# Fitting an antibody to a mixed surface on ribosome silencing factor

A surface that mixes oily side chains with polar groups sets a binder two tasks at once. It must cover the hydrophobic patches, and it must replace the hydrogen bonds that polar groups lose when water is displaced. The site considered here, on ribosome silencing factor from Desulfonatronovibrio, combines a serine-rich loop, aromatic side chains and strands bearing acidic residues. All structures and binding outcomes below are computational estimates, and none has been measured.

Target sequence: MNDKPESLKKVNIILNNKLKMLGGLLSDKKARDILLFNVSNYSSVFEGIIVATAHGNRHCRALADHLLDEIKKQNLEYLGMEGYQEGEWILLDLNEIIIHLFTEETRLFYNLEGFWTKGSKIELTETPGTNS

Starting antibody Fv: VH: DVQLQESGPSLVKPSQTLSLTCSVTGDSIINDFWSWIRKFPGNRLEYMGYVAGLPGNRYNPSLKSRISITRDTSKNQYYLDLNSVTTEDTATYYCANIDLDYWGQGTLVTVSA VL: DIVLTQSPATLSVTPGNSVSLSCRASQSVSNSVHWYQQKSHESPRLLIKFLSVSQSGIPSRFSGSGSGTDFTLSINSVETEDFGMYFCQQGRNRRLTFGGGTKLEIK

A model of the two together, with the target as the first chain:
């Protein structure tokens, strides 16, 4: 239904590339069930969302550490991180991208991807090497 | 359709805590993030913050140490607590979802000695 | 924070005439400008999202345009039901800010 201005189309390409790059990093570090959402066409507040599952608390913290290193290397905007010490649910705030890292038990309990898939504001999920 | 309704006191004394409730019907509050917005006399709107019920609540920096937004999924409600109010906090308070496409009716709160 | 400056503060119009409401951002918001209407005794109503995307149920006489820092809400053939306040809004970096509003009133 909605026509998008040309400038938003270019912004979506750049955002999608960042999501794929970060998702690929998570895949390389053995994160599971990686979901990449571009909601910039539907949300006036959120733009990119990444959800991934770690094998346990230590792995969750390790994934966050690896992401922080890559954020620094790529000079990505970074606003902060929450939940690192417990390692059950770590949120990394990259401003335009929010990354949620969960242990499997915590992810099932909070049903976070249900939040992003139910509101008809969900964009297609892309994982590294997969196109749908 | 999603509907939101604010409730709480209409009069609060300076230095007290303003506490408001937003009741949400037509969807579960776990399916969105939820905001508080206020409108001052003179029609200025201010975004106050949102609750996710998870890590990642975000508040307007101008309110940082005074504001708390919480939720109760069993009641399908979320809440605003604004501490240490002054007369400059007199405003109409609205609840809304994160994308601001569903709004409550608003509730006028007057802060007066 | 990104400041949105709306002009004019008040716009008087005879029903049937067309008007344009201005919103200027203190820095680029990449077309992420949204417009709300608020009639007396009502809550704000989202009219247009992302510069020019009309929301469901919004009359076609409302349209948005602009780029960079300068944005316009146009109302063709204003109807009596259109009188009220109009606000622009942006949400970059989850730091949502509103313009000061334009009051559209009957001439």
């Amino acid at each position: 239904m909605n026509d998008k201005p040309e400038s938003l189309k270019k912004v979506n390409i750049i955002l999608n590339n960042k999501l794929k790059m970060l998702g690929g990093l998570l895949s390389d570090k053995k994160a599971r069930d990686i979901l990449l959402f571009n909601v910039s066409n539907y949300s006036s507040v959120f733009e990119g969302i990444i959800v991934a599952t770690a094998h346990g608390n230590r792995h969750c913290r390790a994934l966050a550490d690896h992401l922080l290193d890559e954020i620094k290397k790529q000079n990505l905007e970074y606003l902060g991180m929450e939940g690192y010490q417990e390692g059950e649910w770590i949120l990394l705030d990259l401003n335009e991208i929010i990354i949620h890292l969960f242990t499997e038990e915590t992810r099932l309990f909070y049903n976070l991807e249900g939040f992003w898939t139910k509101g008809s504001k969900i964009e297609l999920t892309e994982t590294p090497g997969t196109n749908s | 359709d999603v509907q939101l309704q604010e409730s709480g006191p209409s009069l609060v004394k300076p230095s007290q805590t303003l506490s408001l409730t937003c009741s949400v019907t037509g969807d579960s509050i776990i399916n969105d993030f939820w905001s508080w917005i206020r409108k001052f006399p003179g029609n200025r709107l201010e975004y106050m913050g949102y609750v996710a019920g998870l890590p990642g609540n975000r508040y307007n920096p101008s309110l940082k140490s005074r504001i708390s937004i919480t939720r109760d999924t069993s009641k399908n409600q979320y809440y605003l607590d604004l501490n240490s109010v002054t007369t400059e906090d007199t405003a109409t308070y609205y609840c809304a979802n994160i994308d601001l496409d569903y709004w409550g009716q608003g509730t006028l709160v007057t802060v007066s000695a | 924070d990104i400041v949105l400056t709306q002009s004019p503060a008040t716009l008087s119009v005879t029903p049937g005439n067309s008007v344009s409401l201005s919103c200027r951002a203190s820095q680029s918001v990449s077309n992420s400008v949204h417009w709300y209407q608020q009639k007396s005794h009502e809550s704000p109503r989202l009219l247009i999202k992302f510069l020019s995307v009309s929301q469901s149920g919004i009359p076609s006489r409302f349209s948005g345009s602009g780029s960079g820092t300068d944005f316009t809400l146009s109302i063709n053939s204003v109807e009596t039901e259109d009188f009220g306040m109009y606000f622009c809004q942006q949400g970059r970096n989850r730091r949502l800010t509103f313009g000061g509003g334009t009051k559209l009133e009957i001439k």

HC and LC mark the antibody's heavy and light chains, each numbered sequentially rather than by an antibody convention. Each mutant is compared with the parent sequence, meaning the best design up to that point.

## HC Asp99Tyr + LC Arg92Lys

HC Asp99, in CDR-H3, hydrogen-bonds to target Ser43 and the backbone of Ser44. LC Arg92, in CDR-L3, forms a salt bridge with target Glu47.

Predicted affinity goes down, and the parent sequence stays. The mutant cannot be placed on the target with confidence, so its contacts are unknown. A bulky phenol may be a poor substitute for a compact carboxylate, but either mutation could be responsible.

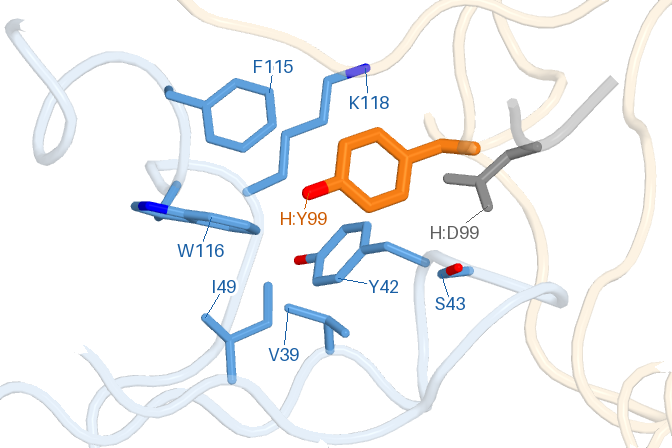
HC Asp99Tyr near target Tyr42, Ser43, Phe115 and Trp116, with the old side chain gray, the new one orange and target residues blue. Throughout, dashed lines are the polar contacts of just the one model drawn; the text counts only contacts that most of the models share.

## HC Pro55Asn

HC Pro55, in CDR-H2, rests against target Glu82 and Trp89.

The mutant's predicted affinity appears higher, and it becomes the parent sequence. HC Asn55 keeps both contacts and adds a hydrogen bond to the backbone of target Trp89. Proline's side chain cannot make such a bond, so the amide probably helps by satisfying a polar group on this strand.

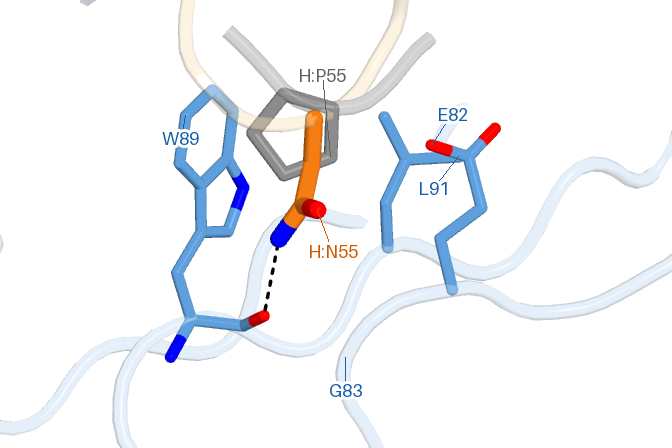
HC Pro55Asn beside target Glu82, Gly83, Trp89 and Leu91.

## HC Asn57Arg

HC Asn57, further along CDR-H2, only grazes target Glu82.

Against the parent sequence, this mutant is predicted to bind far more weakly, and it is dropped. No reliable pose emerges, so contacts cannot explain the loss. An acidic neighbor on the target is evidently no guarantee that arginine will help.

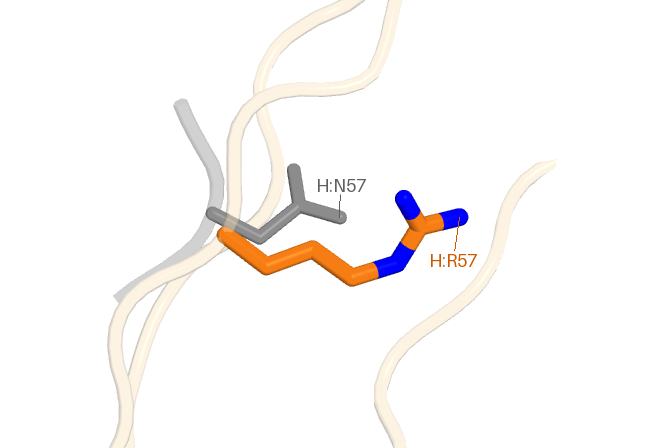
HC Asn57Arg laid onto the parent's pose, with no target residue near enough to draw.

## HC Asn55Thr

HC Asn55 lies against target Glu82 and Trp89 and hydrogen-bonds to the latter's backbone.

The mutation is a predicted setback, so asparagine stays. HC Thr55 preserves the packing but loses the hydrogen bond, and a new contact between HC Phe33 and target Phe115 does not compensate. Threonine's hydroxyl sits closer to the main chain and probably cannot reach. Of the three residues tried here, the favored one is the one that makes this bond.

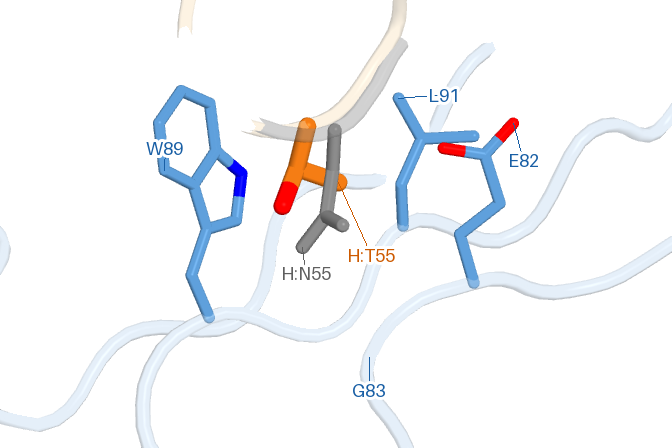
HC Asn55Thr beside target Glu82, Gly83, Trp89 and Leu91.

## HC Asn31Asp + HC Asp99Gln

HC Asn31, in CDR-H1, brushes target Asn111 and Phe115. HC Asp99 holds target Ser43 and Ser44 through hydrogen bonds.

In the model, the pair hurts binding badly and is discarded. The mutant has no dependable pose. Both mutants that replace HC Asp99 fare poorly, which suggests that its short, charged side chain matters, although each carries a second mutation that could be at fault.

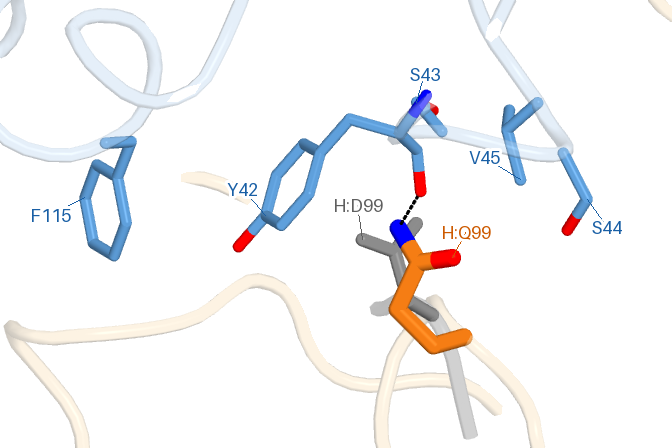
HC Asp99Gln near target Tyr42, Ser43, Ser44, Val45 and Phe115.

## LC Gly91Ala

LC Gly91, in CDR-L3, makes only glancing contact with target Ser44 and Val45.

Predicted affinity goes up, and the mutation is carried forward. LC Ala91 packs against target Val45. Elsewhere, HC Phe33 gains contact with target Phe115, and LC Lys49 with target Ser44. The added methyl group probably fills a small gap beside the valine, and may also steady the antibody loop.

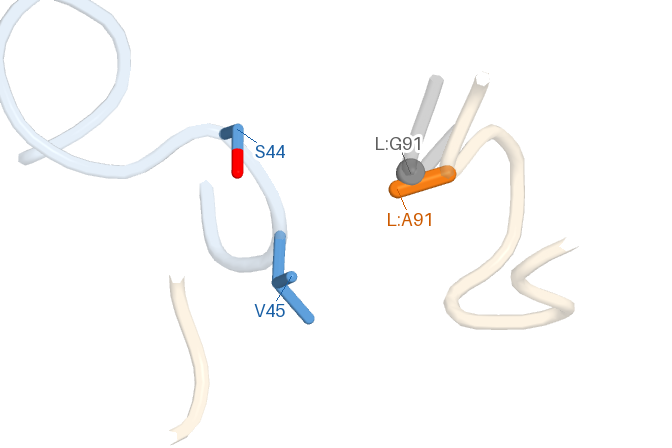
LC Gly91Ala beside target Ser44 and Val45.

## HC Phe33Tyr + HC Leu54Pro

HC Phe33, in CDR-H1, sits against target Phe46, Phe115 and Trp116. HC Leu54, in CDR-H2, touches target Trp89 and Tyr110.

The mutant's predicted affinity seems about the same, so the parent sequence stands. HC Tyr33 keeps target Phe46 and Phe115 but loses Trp116, while HC Pro54 retains both of leucine's partners. The mutations could each be neutral, or their effects could cancel.

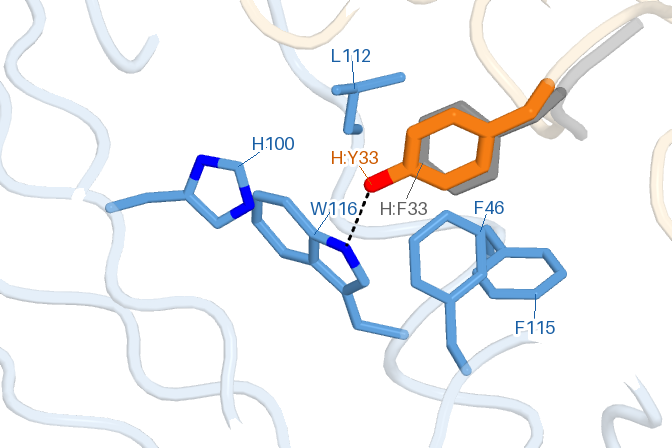
HC Phe33Tyr among target Phe46, His100, Leu112, Phe115 and Trp116.

## HC Asp101Glu

HC Asp101, in CDR-H3, has no persistent contact with the target.

Mutant and parent are predicted to bind about equally, and the mutation is not kept. HC Glu101 also fails to engage the target. Lengthening a side chain while preserving its charge probably matters little when it has no partner.

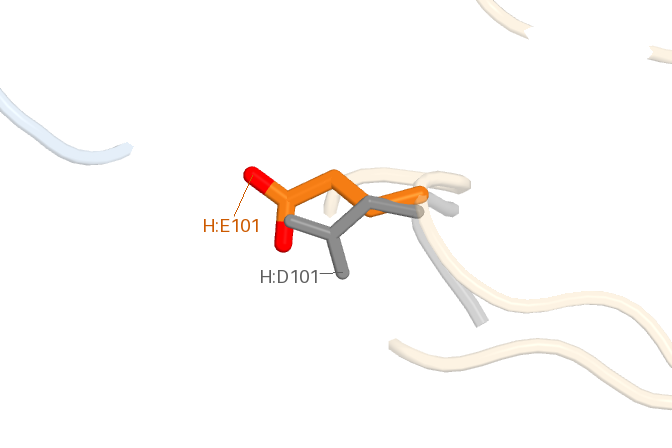
HC Asp101Glu, with no target residue near enough to draw.

## HC Ile98Met

HC Ile98, in CDR-H3, nestles against target Val45, Phe46 and Phe115.

The result is a large predicted setback, and isoleucine stays. HC Met98 keeps target Val45 and Phe46 but loses Phe115. The salt bridge from HC Arg58 to target Glu82 also disappears, as does the contact of LC Arg94 with target Ile98. A long, flexible side chain probably fits this hydrophobic patch less well than a compact, β-branched one.

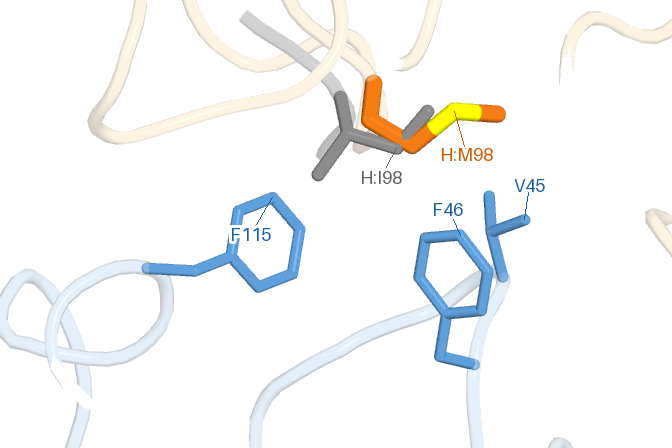
HC Ile98Met beside target Val45, Phe46 and Phe115.

## HC Phe33Tyr

HC Phe33 contacts the aromatic cluster of target Phe46, Phe115 and Trp116.

On its own, the mutation helps modelled binding and enters the parent sequence. HC Tyr33 packs against target Phe46, Leu112 and Phe115 and hydrogen-bonds to Trp116. Tyrosine likely suits the site because it keeps the ring while offering a hydroxyl to the indole NH. That bond is absent in the mutant that also carries HC Leu54Pro, suggesting that the proline masks the benefit.

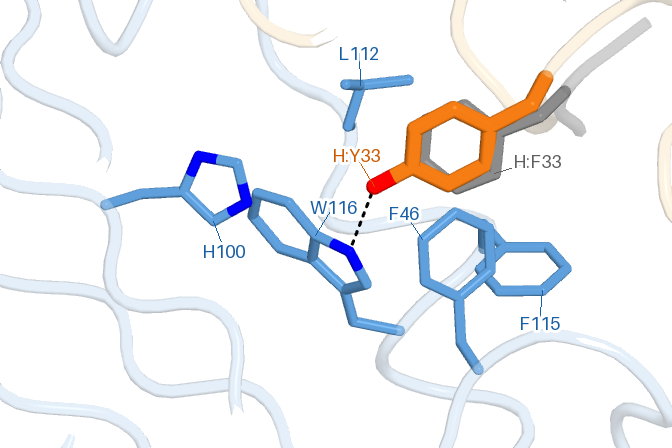
HC Phe33Tyr among target Phe46, His100, Leu112, Phe115 and Trp116.

## HC Asp101Glu + LC Ser32Asn

Neither HC Asp101 nor LC Ser32, in CDR-L1, holds a steady contact with the target.

Predicted affinity rises, and both mutations are carried forward. LC Asn32 hydrogen-bonds to the backbone of target Ser44, while HC Glu101 just grazes target Tyr42. The new bond is a plausible explanation, especially as HC Asp101Glu alone is neutral in an earlier parent. However, LC Ser32Asn is not tested alone, so the credit belongs to the pair.

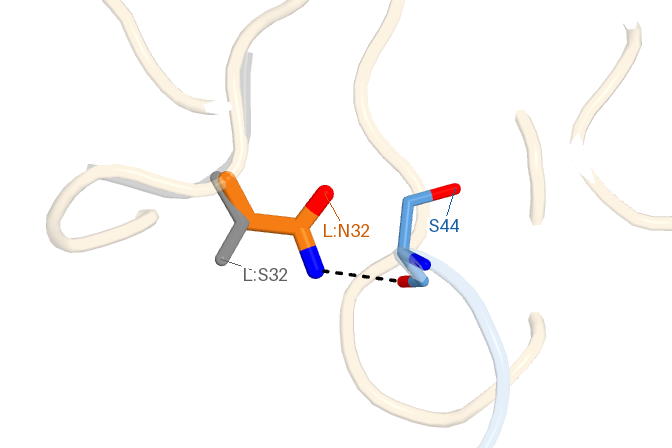
LC Ser32Asn beside target Ser44.

## HC Ile98Val + LC Val33Leu

HC Ile98 touches target Val45, Phe46 and Phe115. LC Val33, in CDR-L1, has no lasting target contact.

Predicted affinity appears essentially unchanged, and the parent sequence is retained. HC Val98 keeps all three partners, and LC Leu33 stays out of the interface. Valine shares isoleucine's β-branch, which supports the inference that shape, beyond hydrophobicity alone, matters here.

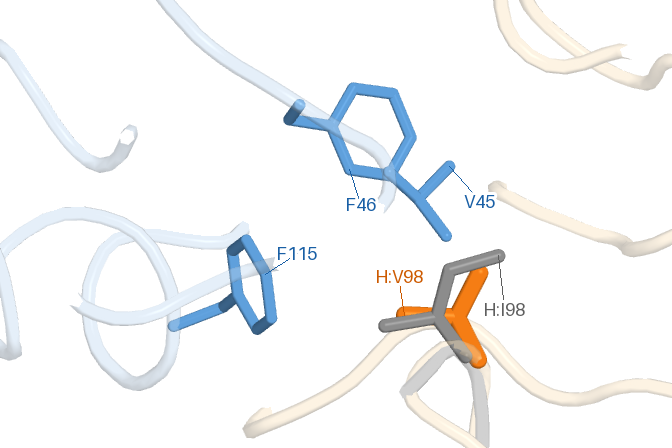
HC Ile98Val beside target Val45, Phe46 and Phe115.

## HC Gly56Tyr

HC Gly56, in CDR-H2, hydrogen-bonds through its backbone to target Glu82.

This mutant is predicted to bind more weakly than the parent, and it is set aside. HC Tyr56 packs against target Gly80, Glu82, Leu91 and Asp93 and hydrogen-bonds to Asp93. HC Ile30 also gains contact with target Trp89, Tyr110 and Leu112.

These gains have a cost. The hydrogen bonds from HC Tyr33 to target Trp116 and from HC Asn55 to target Trp89 vanish, along with the contact of HC Leu54 with target Tyr110. Making room for the ring probably displaces interactions worth more than the new ones.

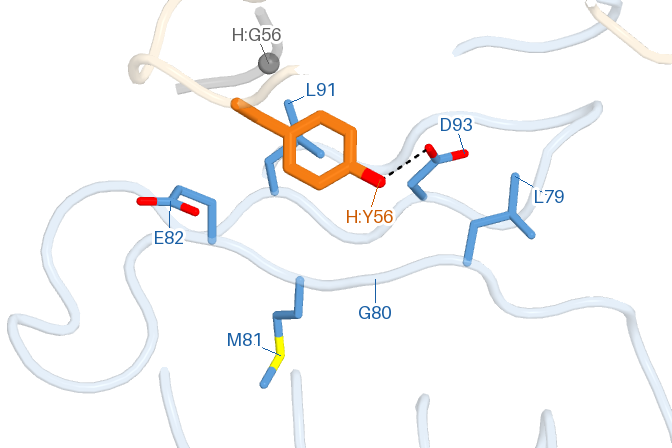
HC Gly56Tyr near target Gly80, Glu82, Leu91 and Asp93.

## HC Ala52Leu

HC Ala52, in CDR-H2, makes only light contact with target Leu112.

The mutation is a severe predicted setback and is rejected. HC Leu52 reaches target Phe46, Leu91 and Asp93, but the antibody shifts on the target. HC Ile30 picks up target Trp89, Tyr110 and Leu112, while HC Leu54 leaves Tyr110 and HC Asn55 loses both its packing and its hydrogen bond with Trp89. Leucine seems too large for the space and probably acts as a wedge.

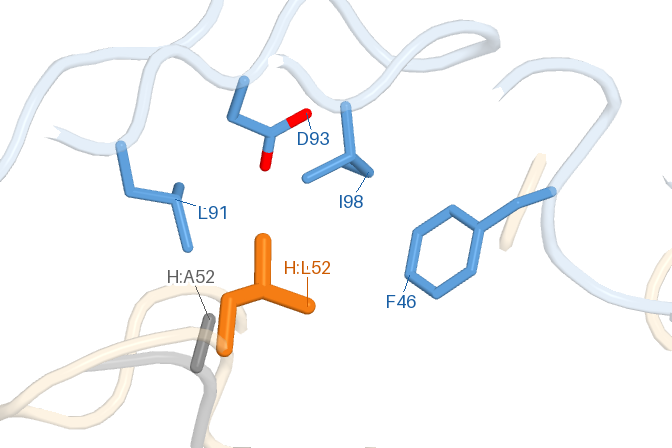
HC Ala52Leu near target Phe46, Leu91, Asp93 and Ile98, with the parent laid onto the mutant's pose.

## HC Gly56Tyr + LC Val33Leu

The backbone of HC Gly56 bonds to target Glu82, whereas LC Val33 has no steady partner on the target.

The combination hurts predicted binding, leaving the parent sequence in place. HC Tyr56 and HC Ile30 make the same new contacts as in the single mutant, and LC Leu33 makes none. The pose shifts, HC Tyr33 loses its bond to target Trp116, and HC Asn55 lets go of target Trp89. Since HC Gly56Tyr is also unfavorable alone, it is the likely cause.

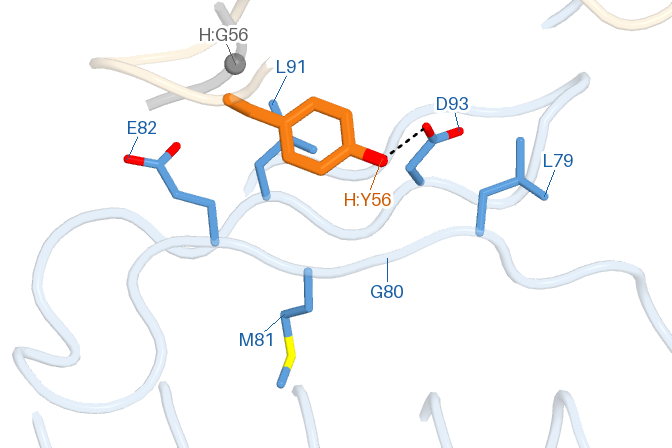
HC Gly56Tyr near target Gly80, Glu82, Leu91 and Asp93.

## The resulting design

The best design carries HC Phe33Tyr + HC Pro55Asn + HC Asp101Glu + LC Ser32Asn + LC Gly91Ala. It is predicted to bind far better than the starting antibody, and its interface is modelled with confidence.

Final sequence: VH: DVQLQESGPSLVKPSQTLSLTCSVTGDSIINDYWSWIRKFPGNRLEYMGYVAGLNGNRYNPSLKSRISITRDTSKNQYYLDLNSVTTEDTATYYCANIDLEYWGQGTLVTVSA VL: DIVLTQSPATLSVTPGNSVSLSCRASQSVSNNVHWYQQKSHESPRLLIKFLSVSQSGIPSRFSGSGSGTDFTLSINSVETEDFGMYFCQQARNRRLTFGGGTKLEIK

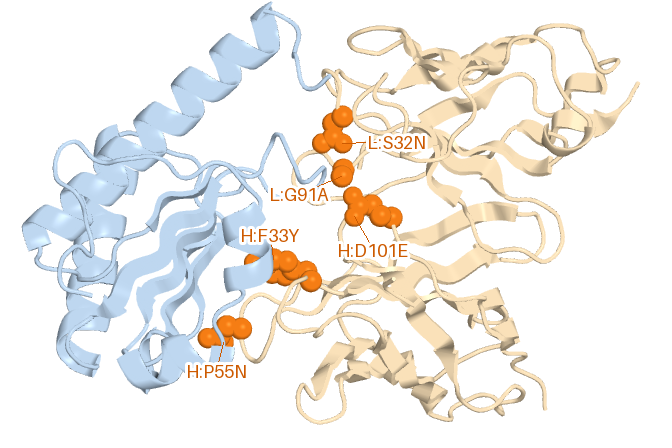
The final complex, with the target pale blue, the antibody pale orange and side chains that differ from the start shown as orange spheres.

## What this target wants from a binder

At the hydrophobic patch around target Val45, Phe46 and Phe115, the predictions favor closely fitted side chains: a β-branched residue at HC 98, alanine at LC 91 and tyrosine at HC 33, which also bonds to target Trp116. HC Tyr50, LC Arg94 and LC Leu96 complete the cover.

Along the polar margins, they favor short hydrogen-bonding side chains. HC Asp99 and LC Asn32 engage the loop around target Ser43 and Ser44, which LC Phe50 lies against, and HC Asn55 reaches the backbone of target Trp89. Arginines at HC 58 and LC 94 both pair with target Asp93, and the former also with Glu82.

The predictions disfavor bulk at HC 52 and HC 56, arginine at HC 57, methionine at HC 98 and, less certainly, replacing HC Asp99. They reward small additions that fill a gap or satisfy a polar group while leaving the existing hydrogen bonds intact.